The target was a cupin type-2 domain-containing protein from Actinomycetota, and the binder was a nanobody of 116 residues.

Target sequence: MTKQFFKKEELPITTFEWGDVVNRLEPKTSGCETFVVMDVTLDPGGMHNFHKHVDQDEIIIVLKGKVEQWVDKNKQILNAGDSAFVPKNTVHASFNIFDEPATLQVVLAPAKGETGYELVDVAEEEPWKSIR

Starting nanobody: QVQLVESGGGLVQPRGSLRLSCAASGFTLSYYSVSWYRQAPGKEREMVSTISGVSGTTNYSDSVKGRFTISRDNAKNTVYLHMNSLKPEDTAVYYCNAGPGFAGPWGQGTQVTVSS

The predicted pose of the binder on its target:
Amino acid sequence: MTKQFFKKEELPITTFEWGDVVNRLEPKTSGCETFVVMDVTLDPGGMHNFHKHVDQDEIIIVLKGKVEQWVDKNKQILNAGDSAFVPKNTVHASFNIFDEPATLQVVLAPAKGETGYELVDVAEEEPWKSIR
Amino acid sequence: QVQLVESGGGLVQPRGSLRLSCAASGFTLSYYSVSWYRQAPGKEREMVSTISGVSGTTNYSDSVKGRFTISRDNAKNTVYLHMNSLKPEDTAVYYCNAGPGFAGPWGQGTQVTVSS
């Protein structure tokens, strides 16, 4: 029931056209109900467009590369080692506008649902549709 | 100048095999998720297979799963599509592309024809 050690080779990976998501810790594999951890890789030009997590706080830590990180209507370039706190219900997005891959480690709490997180896509709603 | 060039197509009999190549110039192919697409006459272009740049993880459409294998050779800056157990419905022009973040043009593709 409770798994405590995870080898890199065992971790579930989902591949998208813009990059990868590695599920480091999720409720169904660990039994952890309090948080979820994912590594998100963005190819050059890749992105995770504007969205929010209802009632989940998030920290985004840059492990490799650089990203243009938005929290609400504010943006900054984050380098490896930098982080962003995204309060619950706050719209955010990550854009790799650079020419090398970027890897973000994200933690969301509390865990929700089977995958440990839920999101609301707002990329087609104003002001997010037009803000960039 | 960034460029992806497809090659390796041809005429084959049913149950035959081909290997397609997607060679990149002007950029580092392993930074991107690379996908093979195909387009039969009168149909929309459809995704066939993807290989992730960073992880190397692969994905396949249901129609080719178990028959096609995508792979990458970083030293040659090339992605391959190994096609086995070919069927007439696999007949199409095959293209490769590096996803929405890649600014390069589509190539001319490579024709695969499986005789009926």
């Amino acid at each position: 029931m409770t798994k405590q050690f995870f080898k890199k080779e065992e971790l579930p990976i989902t591949t998208f056209e813009w990059g990868d998501v590695v599920n480091r810790l999720e409720p169904k594999t660990s039994g952890c109900e309090t948080f979820v951890v994912m590594d998100v890789t963005l190819d050059p030009g890749g992105m995770h467009n504007f969205h929010k997590h209802v009632d989940q706080d998030e920290i985004i830590i840059v492990l490799k590369g650089k990203v243009e990180q938005w929290v609400d209507k504010n943006k900054q370039i984050l380098n490896a080692g930098d982080s962003a706190f995204v309060p619950k219900n706050t719209v955010h997005a990550s854009f790799n506008i650079f020419d090398e891959p970027a890897t973000l480690q994200v933690v969301l709490a509390p865990a929700k649902g089977e995958t440990g997180y839920e999101l609301v896509d707002v990329a087609e709603e104003e002001p997010w549709k037009s803000i960039r | 100048q960034v460029q992806l060039v497809e090659s390796g197509g041809g005429l084959v009999q049913p149950r035959g095999s081909l290997r397609l190549s997607c060679a990149a110039s002007g950029f580092t192919l392993s930074y991107y998720s690379v996908s093979w697409y195909r387009q039969a006459p009168g149909k929309e272009r459809e995704m066939v297979s993807t290989i992730s740049g960073v992880s190397g993880t692969t994905n396949y459409s249901d129609s080719v799963k178990g028959r096609f294998t995508i792979s990458r050779d970083n030293a040659k800056n090339t992605v391959y599509l190994h096609m086995n157990s070919l069927k007439p419905e696999d007949t199409a022009v095959y293209y490769c592309n590096a996803g929405p973040g890649f600014a390069g043009p589509w190539g001319q593709g490579t024709q695969v024809t499986v005789s009926s």

The site comprised target strand residues I13, T15, F16, G19, D20, T41, G45, G46 and N96, and loop residues E17, W18, D43, P44 and I97 to P101. Numbering is sequential along each chain, not by an antibody scheme. All structures and binding effects here were computed, and only experiment could confirm them.

Mutations were always in the nanobody, and each design was built on and compared with the baseline, the best design so far. The starting nanobody had no reliably modelled binding position.

## Design 1: G99S

With G99S in CDR3, predicted binding to the target deteriorated. Neither version settled convincingly on the target, so contacts could not explain the loss. The starting sequence remained the baseline.

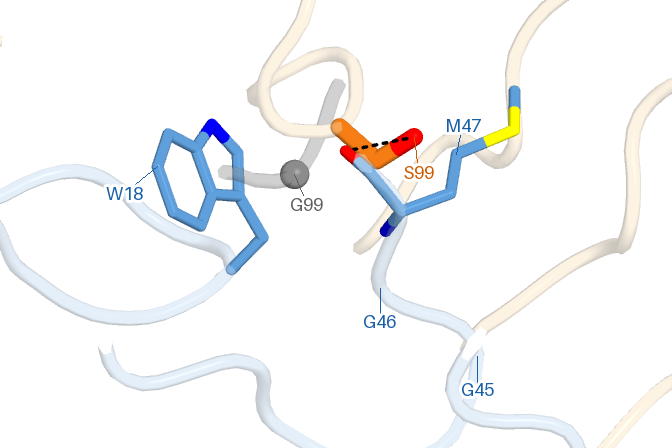
G99S near target W18, G45, G46 and M47, with the old binder laid onto the new pose; in close-ups, old side chains are gray, new ones orange and target residues blue. These views use one predicted model apiece and draw its polar contacts as dashes; the description keeps to bonds found in a majority of the models.

## Design 2: L29F and Y31I

By the model's reckoning, the L29F and Y31I variant was a stronger binder than the baseline. A defined complex emerged, with I31 against target P44 and P101, whose nonpolar rings suit an aliphatic side chain. F29 made no consistent target contact, though an indirect role in shaping CDR1 remained possible. Both mutations were kept.

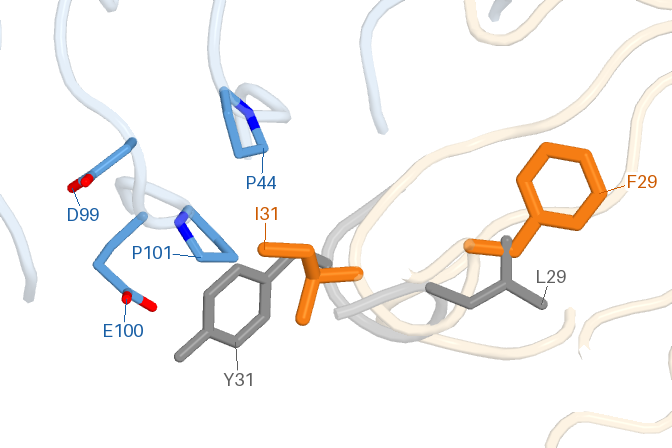
Y31I and L29F, with target P44, D99, E100 and P101.

## Design 3: Y32N

Following Y32N in CDR1, the target was expected to be bound about as well as before. Tyrosine had rested on target P44, whereas asparagine only grazed target D43. New CDR3 contacts may have compensated: binder P100 met target G45, and binder G101 formed a backbone hydrogen bond with P44. The baseline kept Y32.

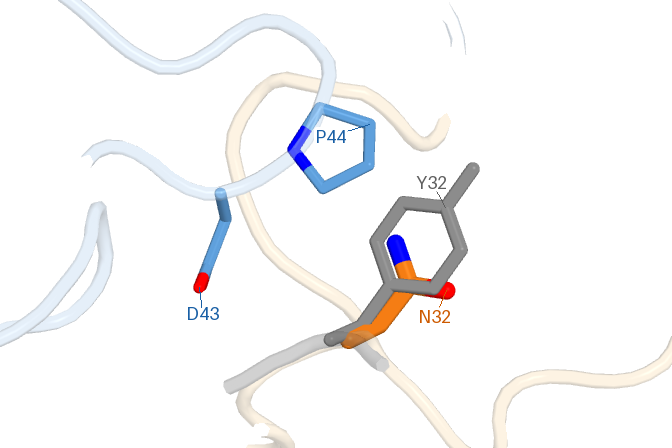
Y32N, with target D43 and P44.

## Design 4: I31N and P100F

Put simply, I31N with P100F made the binder stick far less tightly in the prediction. I31 had covered the two target prolines, and P100 in CDR3 had leaned on target E17; the variant had no dependable placement. Polarity at 31, bulk at 100, or both could have been responsible. Neither was retained.

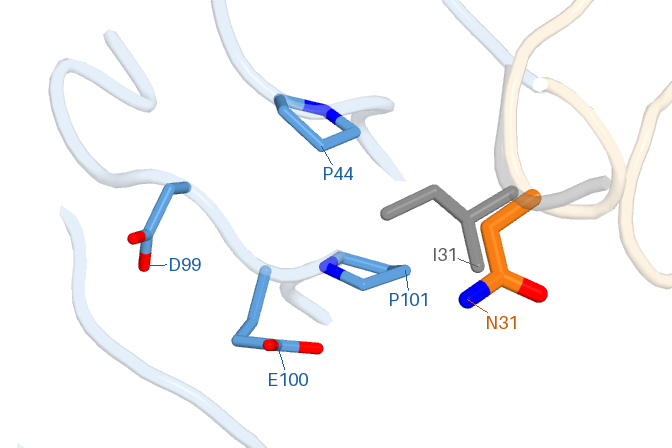
I31N near target P44, D99, E100 and P101, with the variant laid onto the earlier design's pose.

## Design 5: S52N

Once the binder acquired S52N in CDR2, the modelled complex was less stable. Serine had touched target T15 and hydrogen-bonded to target D20. Asparagine can also donate hydrogen bonds, but the binding position became uncertain, suggesting that its longer reach fitted poorly. S52 stayed.

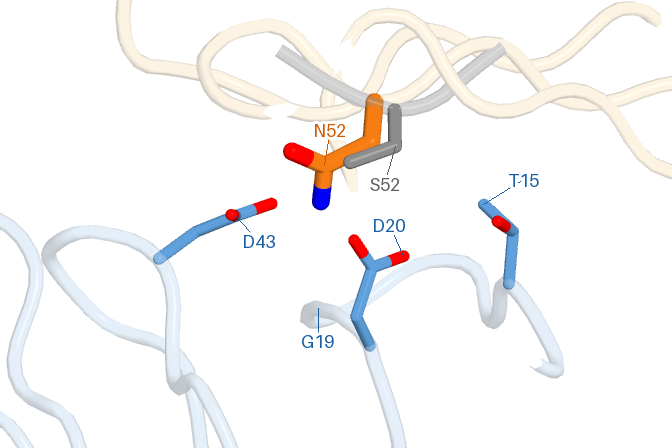
S52N, with target T15, G19, D20 and D43.

## Design 6: I31T and T57P

Introduced into the baseline, I31T and T57P produced a large loss in predicted binding. I31 had packed against the target prolines and T57 against target I13, and no clear arrangement survived. Threonine offers less nonpolar surface than isoleucine, while proline may have distorted CDR2. The pair was discarded.

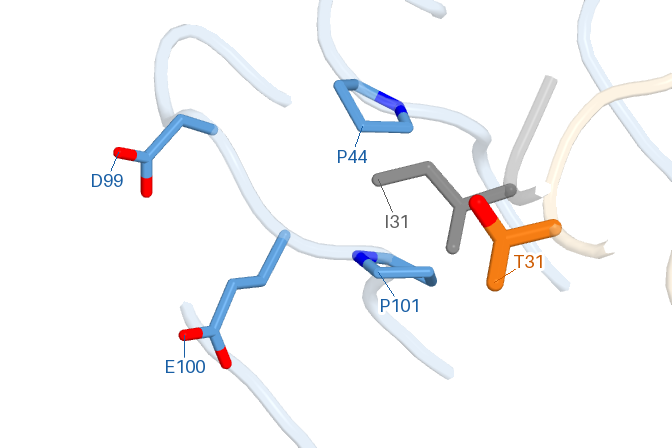
I31T, with target P44, D99, E100 and P101.

## Design 7: S35G

For the S35G variant, computed binding deteriorated sharply. S35 in CDR1 had only brushed target E17, yet the variant could not be placed reliably. So slight a contact did not explain the loss; glycine's flexibility perhaps unsettled the nanobody's own structure. Serine was retained.

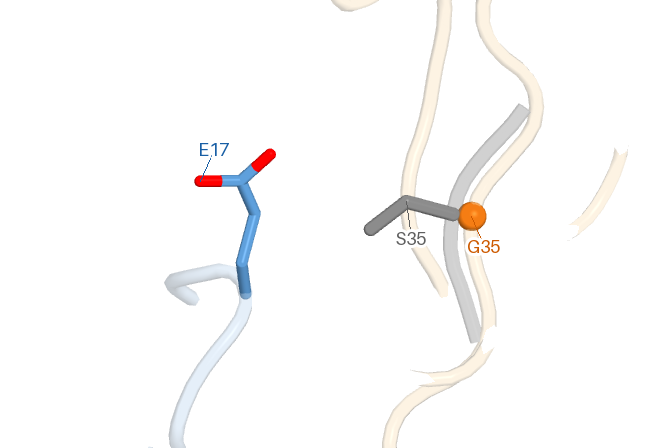
S35G near target E17, with the variant laid onto the earlier design's pose.

## Design 8: V54I and T57S

The model judged the V54I and T57S variant about as good a binder as the baseline. In CDR2, I54 lay against target T41 and P101 as valine had, and S57 preserved the contact with target I13. These conservative exchanges apparently fitted without adding anything, and the baseline stood.

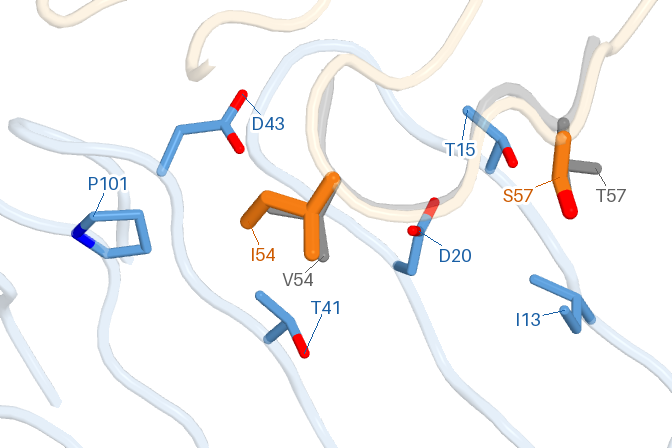
V54I and T57S, with target I13, T15, D20, T41, D43 and P101.

## Design 9: T57G and A98R

After T57G and A98R, the target was predicted to be bound better. Position 57 gave up target I13 and barely reached T15, while position 98 in CDR3 made no lasting contact before or after. Elsewhere, binder S33 gained target E17 and binder P100 gained target G45 and G46, while binder Y37 lost E17 and binder T50 lost T15. The benefit may have come from this resettling, but could not be assigned to either mutation. The pair entered the baseline.

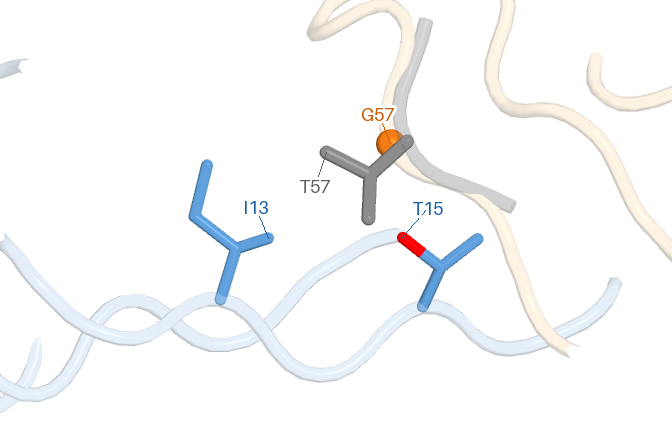
T57G, with target I13 and T15.

## Design 10: P100W and G101M

In short, P100W and G101M loosened the binder's predicted hold. P100 had nestled against target W18, P44, G45 and G46, whereas tryptophan contacted only target M47. M101 touched target G45, but the backbone hydrogen bond from position 101 to target E17 disappeared. The larger residues probably fitted poorly, although framework residues Y37 and M47 of the binder picked up E17. Neither mutation was kept.

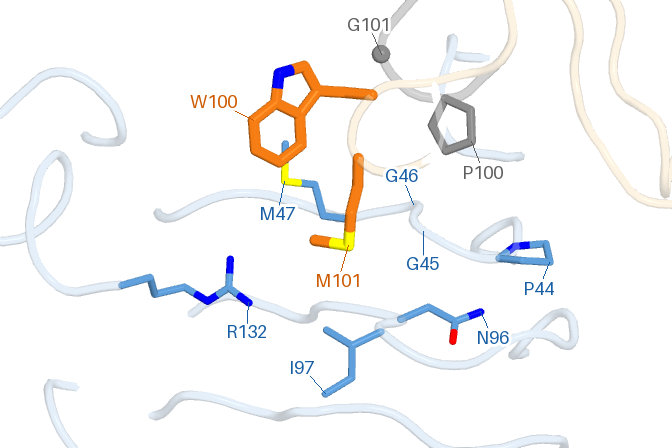
P100W and G101M, with target P44, G45, G46, M47, N96, I97 and R132.

## Design 11: Y32N

When the current baseline acquired Y32N, the complex was computed to be less stable. The ring's packing on target P44 gave way to glancing contacts with D43 and P44. Binder V54 also lost target T41, and binder P100 lost target G45, the very contact it had gained in design 3. The mutation's cost thus seemed to depend on its surroundings. Y32 stayed.

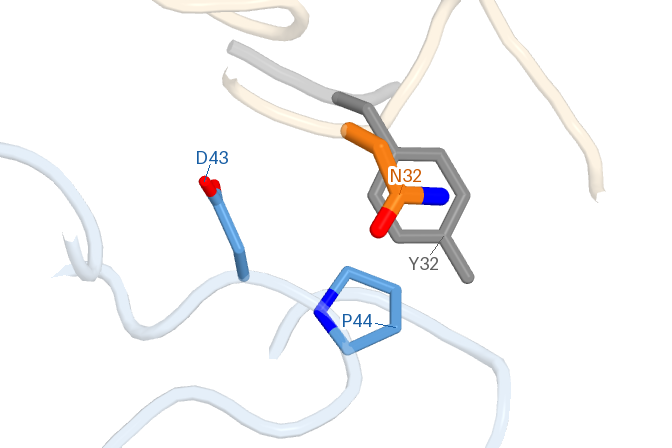
Y32N, with target D43 and P44.

## Design 12: P100T

Placed in the baseline, P100T produced a gain in predicted binding. Threonine preserved proline's contacts with target W18, G45 and G46, and hydrogen-bonded to the backbone of target P44 where proline had only packed. A compact residue able to donate a hydrogen bond plausibly suited this exposed backbone. Target E17 also switched partners, from binder S33 and G101 to binder Y37 and M47. T100 was carried forward.

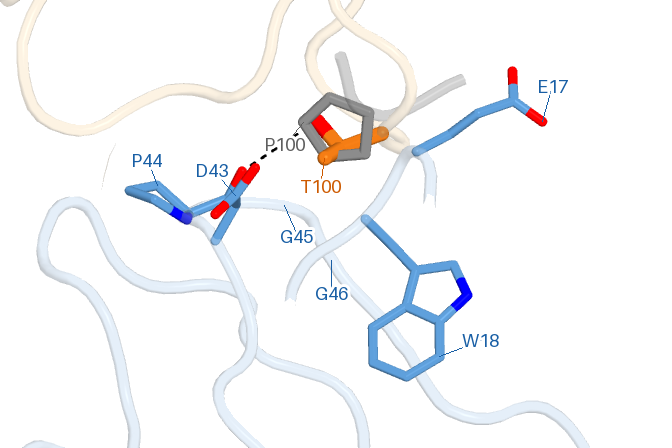
P100T, with target E17, W18, D43, P44, G45 and G46.

## Design 13: S55Y and T100K

With S55Y and T100K, modelled binding deteriorated greatly. S55 in CDR2 had hydrogen-bonded to target D20, and T100 to the backbone of target P44. With both small hydroxyl residues replaced by much longer ones, no credible complex was found, perhaps through crowding. The baseline was unchanged.

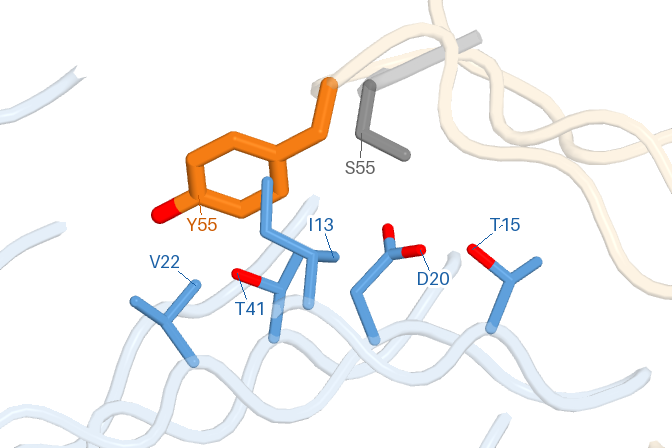
S55Y, with target I13, T15, D20, V22 and T41.

## Design 14: S33T and G99D

By the model's estimate, the S33T and G99D variant was a far weaker binder, with no well-defined position. S33 had hydrogen-bonded to target D43 through both backbone and side chain, and G99 had skimmed target E17 and W18. Threonine's extra methyl may have disturbed those bonds, or aspartate may have repelled E17. Both were dropped.

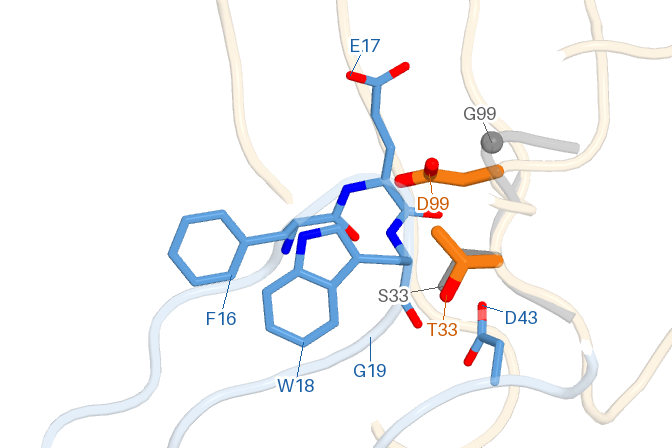
S33T and G99D near target F16, E17, W18, G19 and D43, with the variant laid onto the earlier design's pose.

## Design 15: I31N and T100F

Following I31N and T100F, the target was expected to be bound less well. N31 still touched target P101 but lost P44. F100 lay on target W18 and M47, abandoning G45, G46 and the hydrogen bond to P44, while binder G101 lost a backbone bond with G45. Both mutations loosened contact around P44, a likely cause, and neither was adopted.

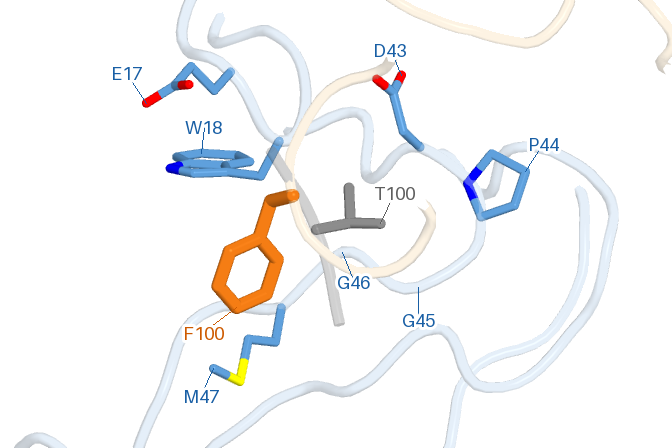
T100F, with target E17, W18, D43, P44, G45, G46 and M47.

## Design 16: S33H and S52Y

Simply stated, S33H and S52Y left the binder sticking much less tightly in the model. The serines had hydrogen-bonded to target D43 and D20, respectively. Rings probably could not reproduce those short links to the carboxylates, and the variant found no trustworthy placement. Both serines stayed.

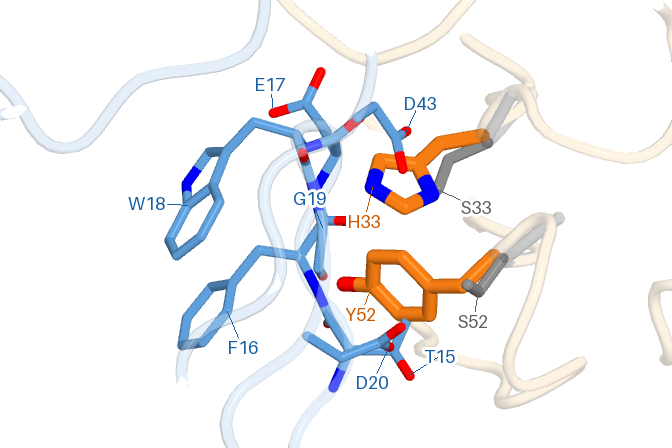
S33H and S52Y near target T15 to D20 and D43, with the variant laid onto the earlier design's pose.

## Design 17: Y32V and S55Q

With Y32V and S55Q in the binder, the predicted complex was far less stable. V32 lost tyrosine's contact with target P44 and scarcely reached D43, and binder I31 also left P44. Q55 spread over target I13, D20 and V22 but lacked serine's hydrogen bond to D20. Broader contact apparently could not offset these losses, and the pair was rejected.

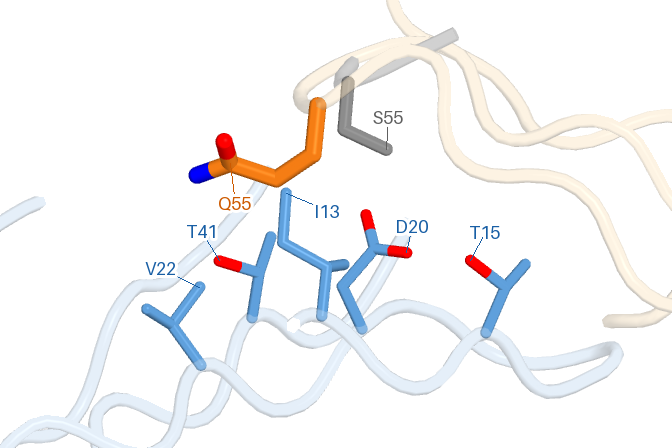
S55Q, with target I13, T15, D20, V22 and T41.

## Design 18: G101A

Added to the baseline, G101A produced a gain in computed binding. Alanine maintained the backbone-to-backbone hydrogen bond with target G45 and also packed against that residue. A methyl group could plausibly approach a glycine closely, and may have stiffened CDR3 as well. The mutation was kept.

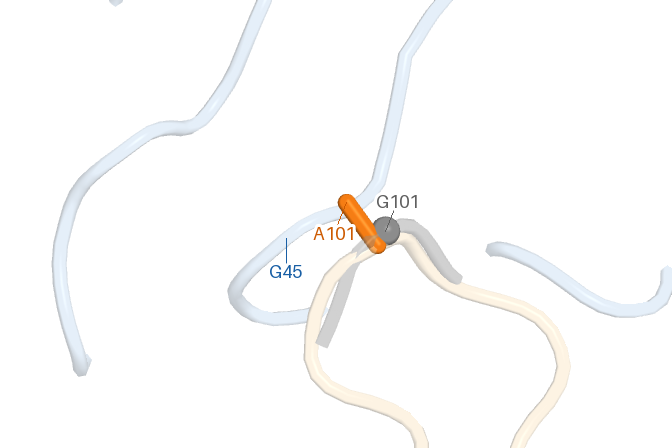
G101A, with target G45.

## What the target favored

Design 18 was the best overall, carrying L29F, Y31I, T57G, A98R, P100T and G101A. It had a confidently modelled interface and far better predicted binding than the start.

Final nanobody: QVQLVESGGGLVQPRGSLRLSCAASGFTFSIYSVSWYRQAPGKEREMVSTISGVSGGTNYSDSVKGRFTISRDNAKNTVYLHMNSLKPEDTAVYYCNRGTAFAGPWGQGTQVTVSS

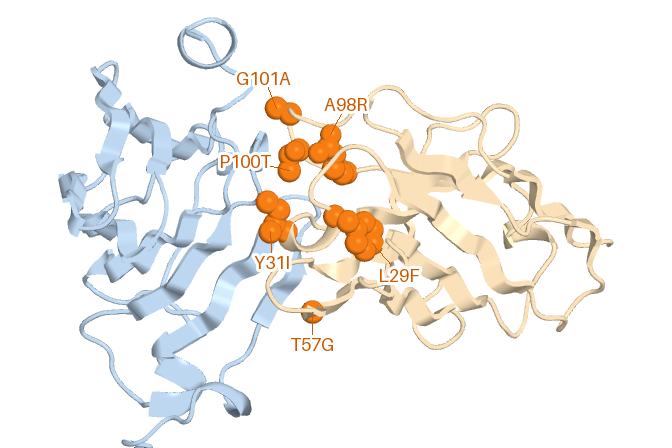
The final complex, with the target pale blue, the binder pale orange and side chains that differ from the start as orange spheres.

The predictions favored nonpolar cover for the target's prolines: binder I31, Y32 and F102 on P44, and binder I31 and V54 on P101. At the target's aspartates they favored small hydrogen-bonding residues, with binder S33 at D43 and binder S52 and S55 at D20. Along target P44 to G46 they favored compact residues that bonded to the backbone, namely binder T100 and A101. Binder Y37 and M47 at target E17, and binder T50 and N59 at target T15, completed the interface, though these positions were never varied.

The predictions argued against polar residues at binder position 31, losing the ring at 32, enlarging the serines at 33, 52 and 55, and bulky side chains at 100 and 101. Much of that evidence came from paired mutations, leaving individual blame uncertain. Binder S35 and G99 also appeared best left alone, despite making little direct contact.